The target was the sporulation protein YqfC from Eubacteriales, or possibly a single domain of it, and the binder was an antibody Fv.

Target sequence: MKKKKLQEVKSTVSEMFDLPKEITLNMPKMNLIGNSQMMVENHRGIIEYTPDLIRVNSTTGVIRVRGNQLNLRNIAADDIMINGDIKSIEFI

Starting Fv: VH: QVQLVQSGGGVVQPGRSLKLSCLASGYTFTFYSMNWVKQRPGRGLEWIGRIVPLIGYTHYNQDFKDRFTISRDKSKNTLYLQMNSLRPEDTAVYYCARSRGSPFFDWGQGTLVTVSS VL: DIQMTQSPSTLSASVGDRVTITCKASENIYDYLSWYQQKPGKAPKLLIYGASSLETGVPSRFSGSGSGTDFTLTISSLQPDDFATYYCGQNYSVDATFGQGTKVEVK

The site comprised the strand from Ile47 to Thr50, its flanking loops, and further strand residues including Arg55, Arg64 and Ile92. The heavy chain (HC) lay along Gly45 to Pro51, while the light chain (LC) mainly faced Arg55, Val62, Arg64 and Ile92. Numbering is sequential along each chain, and residues without an HC or LC prefix belong to the target. All structures and binding outcomes were predicted computationally rather than measured.

Predicted binding after HC S33K and LC Y30R was far worse than that of the starting design. HC Ser33 had hydrogen-bonded to Tyr49, backbone to backbone, and LC Tyr30 had rested against Ile92. No reliable pose emerged, though a long lysine may have crowded the close approach to the strand.

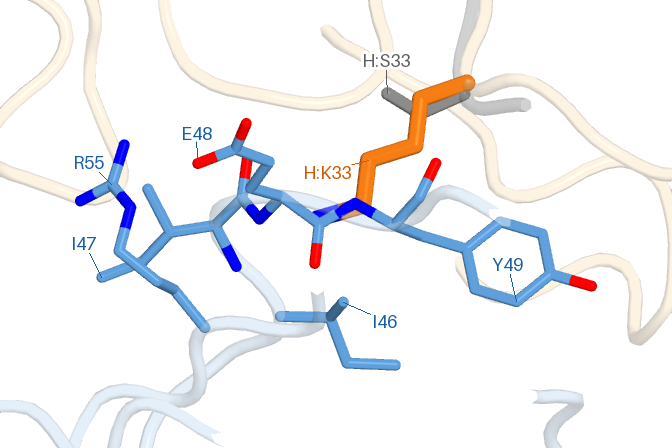
HC S33K overlaid on the earlier pose near Ile47, Glu48 and Tyr49, with the old side chain gray, the new one orange and target residues blue. The close-ups each come from a single predicted structure, whose polar contacts are dashed; the text follows the consensus of the predictions, so the two can differ.

The Fv bearing HC G101N and LC Y32G was predicted to engage the target more tightly than the starting design, and both mutations were kept. HC Asn101, like the glycine, only grazed the target. LC Gly32 gave up the tyrosine's packing on Arg55 and Ile92 and its hydrogen bond to Arg64. However, LC Asp31 gained a salt bridge to Arg64, HC Ser33 packed against Tyr49, and HC Ser99 met Glu48. Removing the ring may have let the Fv settle differently, although neither mutation was tested alone.

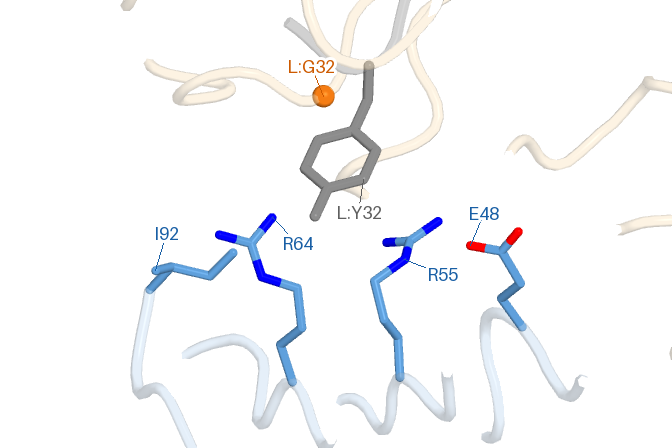
LC Y32G with Arg55, Arg64 and Ile92.

The predicted affinity conferred by HC L54A and HC Y57F trailed that of the best design so far. HC Ala54 scarcely reached Tyr49, which the leucine had packed against. HC Phe57, lacking a hydroxyl, lost the hydrogen bond to the Ile46 backbone and shifted from Gly45 and Ile46 to His43 and Asn74. HC Ser99 also left Glu48.

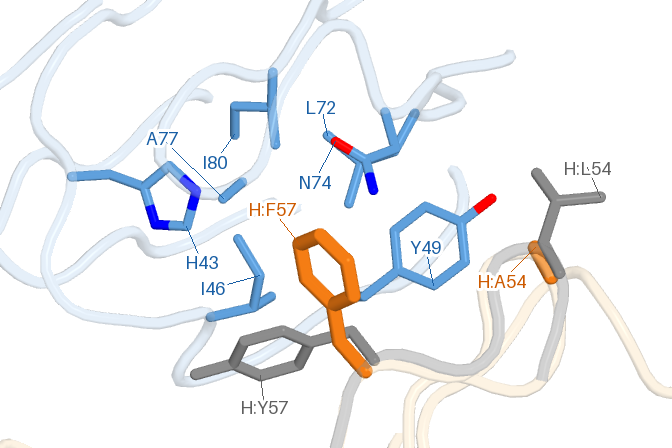
HC Y57F and HC L54A with His43, Ile46, Tyr49 and Asn74.

Modelled binding after LC Y30R and LC D31S was worse than that of the best design so far. LC Arg30 only brushed Ile92, and LC Ser31 could not replace the salt bridge to Arg64. Trading an acid for a base near a target arginine was plausibly unfavorable.

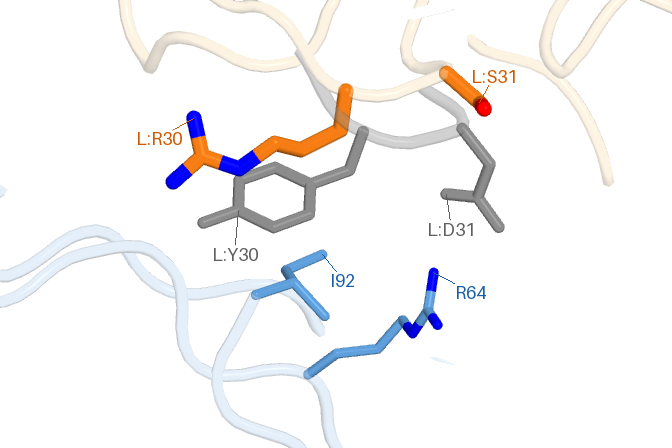
LC Y30R and LC D31S with Arg64 and Ile92.

With HC Y57F and LC D31H, the Fv was expected to bind far less tightly than the best design so far. The pair removed both the hydroxyl bonded to Ile46 and the carboxylate paired with Arg64. Their individual effects were unclear, as the complex could not be modelled dependably.

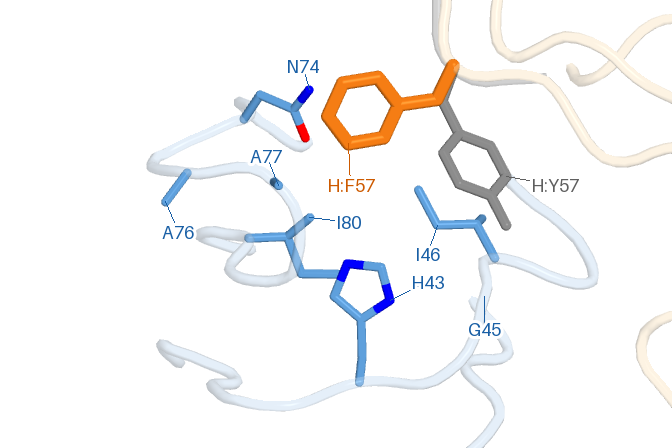
HC Y57F overlaid on the earlier pose near Gly45, Ile46 and Asn74.

The affinity computed for HC R50K with HC R100W fell below that of the best design so far. HC Lys50 retained the hydrogen bonds to the Ile46 and Ile47 backbone but lost the arginine's packing on Ile47, suggesting that shape mattered alongside charge. HC Trp100, like the arginine it replaced, merely skimmed Glu48 and Thr50.

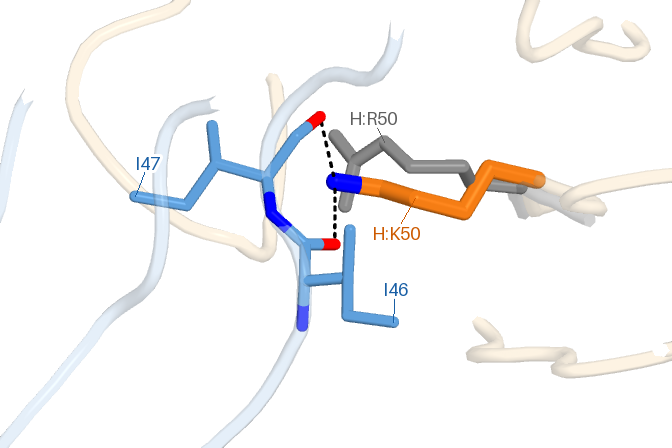
HC R50K with Ile46 and Ile47.

Predicted binding after HC F31Q was better than that of the best design so far, and the mutation was carried forward. Both side chains packed against Pro51, so the contacts did not explain the gain. A polar amide may have suited a partly exposed position better than a phenyl ring.

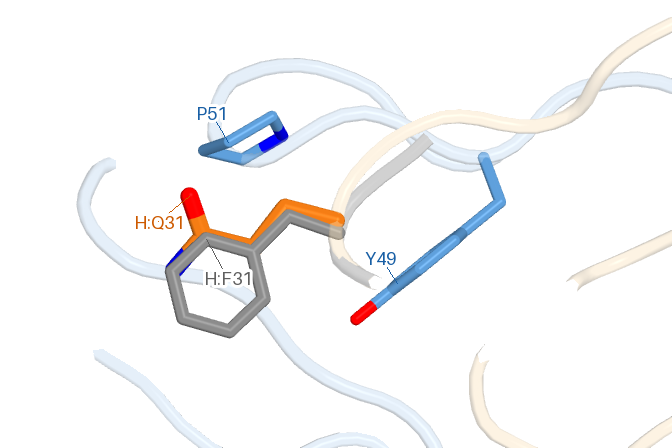
HC F31Q with Tyr49 and Pro51.

The Fv bearing HC P103D was predicted to engage the target far less tightly than the best design so far. HC Pro103 had lain against Glu48, and the variant yielded no trustworthy pose. Aspartate probably brought like charges together and may also have loosened CDR-H3.

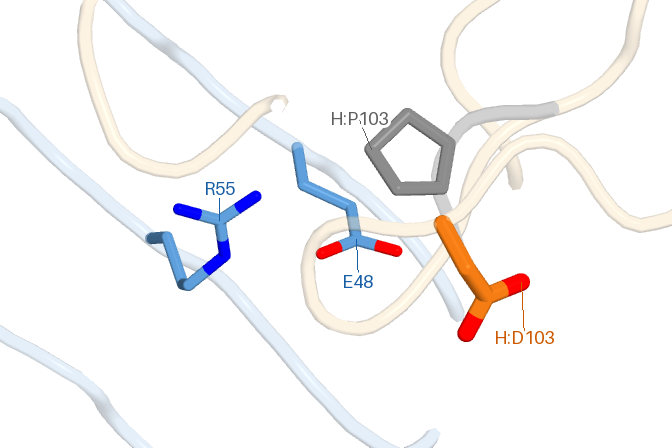
HC P103D overlaid on the earlier pose near Glu48 and Arg55.

The modelled affinity conferred by HC I55L and LC Y92R lagged far behind that of the best design so far. HC Leu55 kept contact with Asn74 and also reached Leu72. LC Arg92 still touched Val62 and bonded to the Ile92 backbone, but lost the tyrosine's packing on Ile92 and backbone hydrogen bond to Arg55. The HC Tyr57 bond to Ile46 and the LC Val94 contact with Gly45 also disappeared. A cation beside Arg55 seemed the likelier cause.

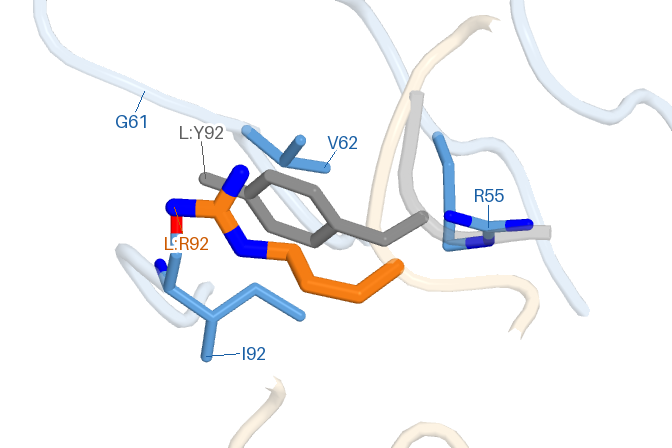
LC Y92R with Arg55, Val62 and Ile92.

Computed binding after HC S33D and HC S99N was far worse than that of the best design so far, and the pose was uncertain. HC Ser33 had packed against Tyr49 and bonded to its backbone, while HC Ser99 had touched Glu48. Larger residues may not have fitted, and the aspartate could have repelled Glu48.

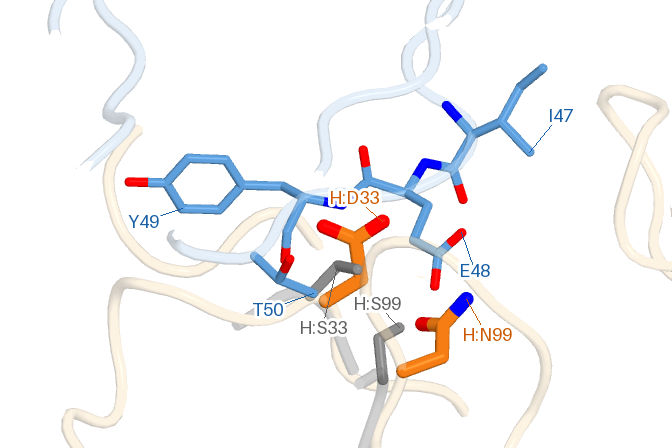
HC S33D and HC S99N overlaid on the earlier pose near Glu48 and Tyr49.

With HC Y57F alone, the Fv was expected to bind less tightly than the best design so far. The ring again left Gly45 and Ile46 for Asn74, forfeiting the hydrogen bond. HC Ser99 lost Glu48 and LC Val94 lost Gly45. This isolated the hydroxyl, which apparently held the ring against the target loop.

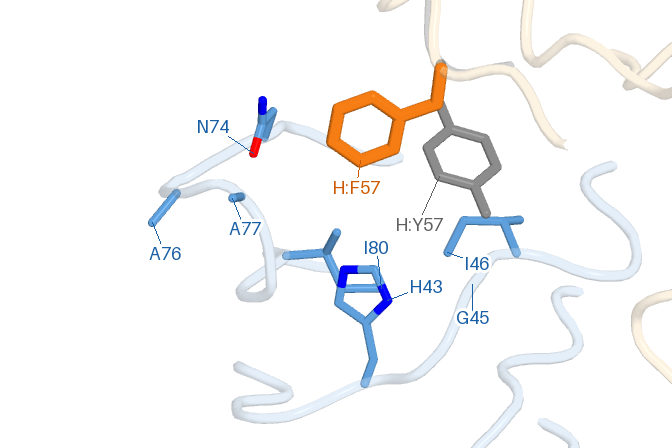
HC Y57F with Gly45, Ile46 and Asn74.

The affinity predicted for HC S99R with HC P103F was far below that of the best design so far. Both original residues had packed against Glu48, and no credible pose remained. Although arginine could in principle pair with glutamate, the added bulk probably exceeded the available space.

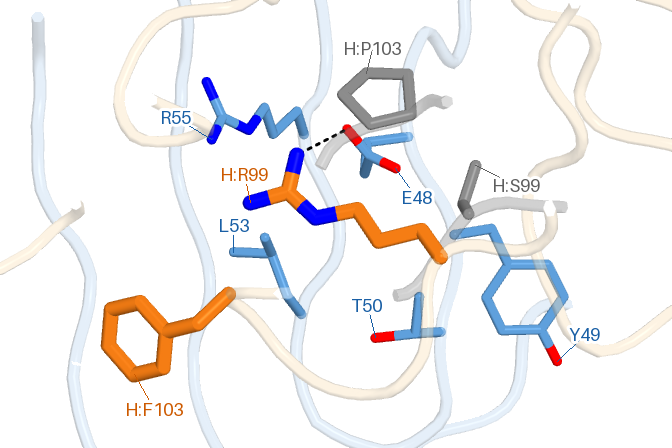
HC S99R and HC P103F overlaid on the earlier pose near Glu48 and Arg55.

Modelled binding after HC Q31V and HC R50I was worse than that of the best design so far. HC Val31 kept Pro51 and added contact with Tyr49. HC Ile50, however, hardly reached the strand and could not hydrogen-bond to the Ile46 and Ile47 backbone, a likely cost. HC Ser99 also lost Glu48, and LC Val94 lost Gly45 and Asn57.

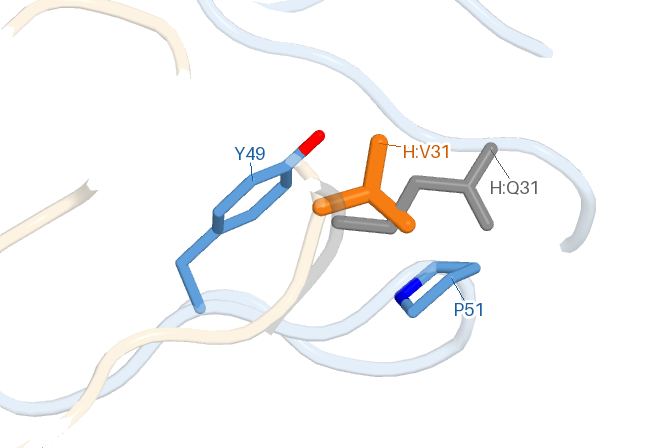
HC Q31V with Tyr49 and Pro51.

The Fv bearing HC Y32V and HC S102R was predicted to engage the target far less tightly than the best design so far. HC Val32 lost the tyrosine's packing on Thr50 and Pro51, and HC Arg102 found no stable partner. HC Arg100 gained contact with Thr50, and the HC Asn101 backbone bonded to Glu48. However, HC Ser33 lost its backbone pairing and packing with Tyr49, and HC Arg50 its bond to Ile46, suggesting that the HC had slipped along the strand.

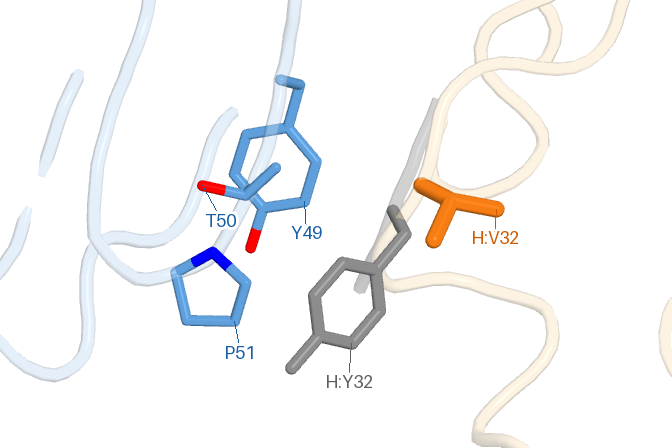
HC Y32V with Tyr49, Thr50 and Pro51.

The computed affinity conferred by LC Y30L and LC D31H fell far short of that of the best design so far. LC Leu30 still packed against Ile92, but LC His31 made no lasting contact in place of the Arg64 salt bridge, and HC Ser99 left Glu48. Both designs containing LC D31H thus fared very poorly, though it was never isolated.

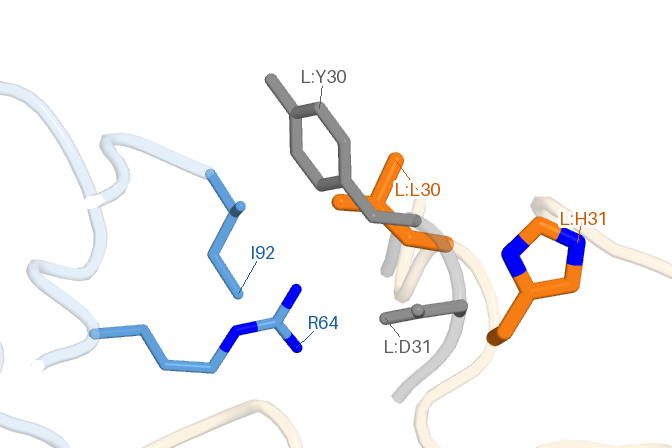
LC Y30L and LC D31H with Arg64 and Ile92.

Predicted binding after HC N101R was about on par with that of the best design so far, which was retained. The asparagine had only grazed Glu48 and the arginine made no persistent contact, consistent with a peripheral position.

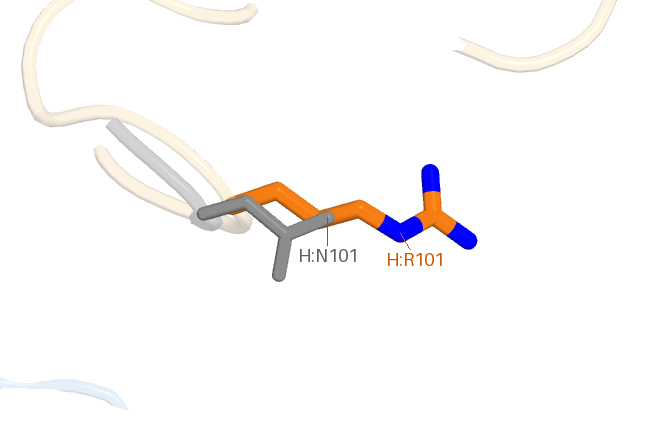
HC N101R, with no target residue near enough to be drawn.

With HC S102A and LC N91P, the Fv was expected to bind more tightly than the best design so far, and both mutations were kept. HC Ala102 remained marginal to Glu48, and LC Pro91 preserved the backbone hydrogen bond to Arg55. The HC Ser99 contact with Glu48 and the LC Asp31 salt bridge were lost, so the contacts did not account for the improvement. Proline may have stiffened CDR-L3 in a suitable conformation.

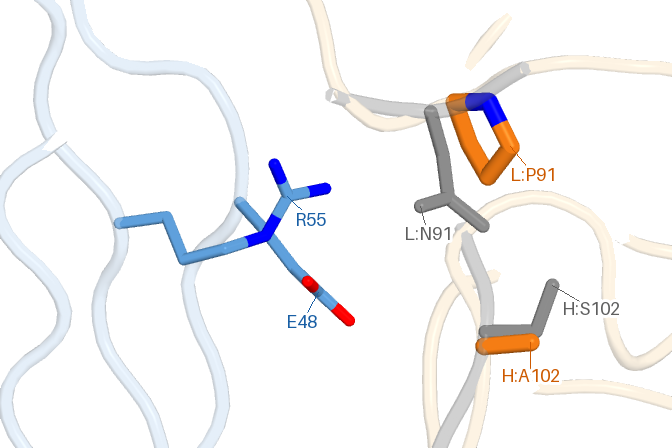
LC N91P and HC S102A with Glu48 and Arg55.

This design was the best overall, carrying HC F31Q, HC G101N, HC S102A, LC Y32G and LC N91P. Its interface was modelled with confidence, and its predicted binding was far better than that of the starting Fv.

Final Fv: VH: QVQLVQSGGGVVQPGRSLKLSCLASGYTFTQYSMNWVKQRPGRGLEWIGRIVPLIGYTHYNQDFKDRFTISRDKSKNTLYLQMNSLRPEDTAVYYCARSRNAPFFDWGQGTLVTVSS VL: DIQMTQSPSTLSASVGDRVTITCKASENIYDGLSWYQQKPGKAPKLLIYGASSLETGVPSRFSGSGSGTDFTLTISSLQPDDFATYYCGQPYSVDATFGQGTKVEVK

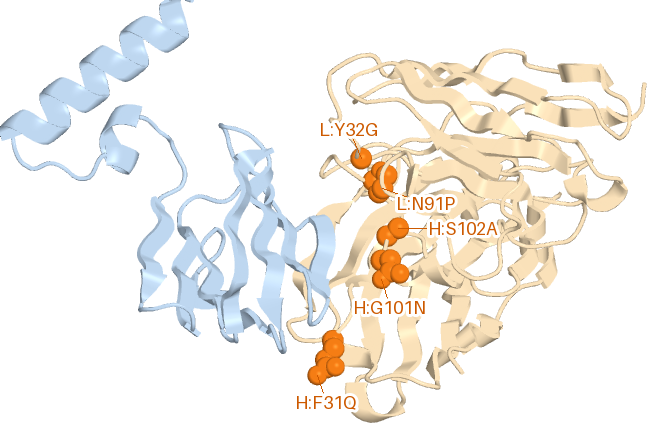
The final complex, with the target pale blue, the binder pale orange and side chains that differ from the start as orange spheres.

Overall, the predictions favored a binder that hydrogen-bonded to the exposed backbone of Ile46 to Tyr49, using a small HC Ser33, the long donor HC Arg50 and the hydroxyl of HC Tyr57. Around these, they favored aromatic HC Tyr32 against Thr50 and Pro51, nonpolar HC Leu54 against Tyr49, glutamine over phenylalanine at HC 31, and compact HC Ser99 and HC Pro103 near Glu48. On the LC side, the preferred arrangement placed LC Tyr30 and LC Tyr92 against Ile92, with the CDR-L3 backbone bonded to Arg55. LC Asp31 was best left in place, although its salt bridge proved dispensable.

The predictions disfavored bulk or negative charge close to Glu48, added positive charge near Arg55 and Arg64, and loss of the donors to the target backbone. Improvements came from changing side chains around this hydrogen-bonded core while leaving it intact. Because most mutations were paired, the preferences at HC 31, HC 57 and HC 103 had the most direct support.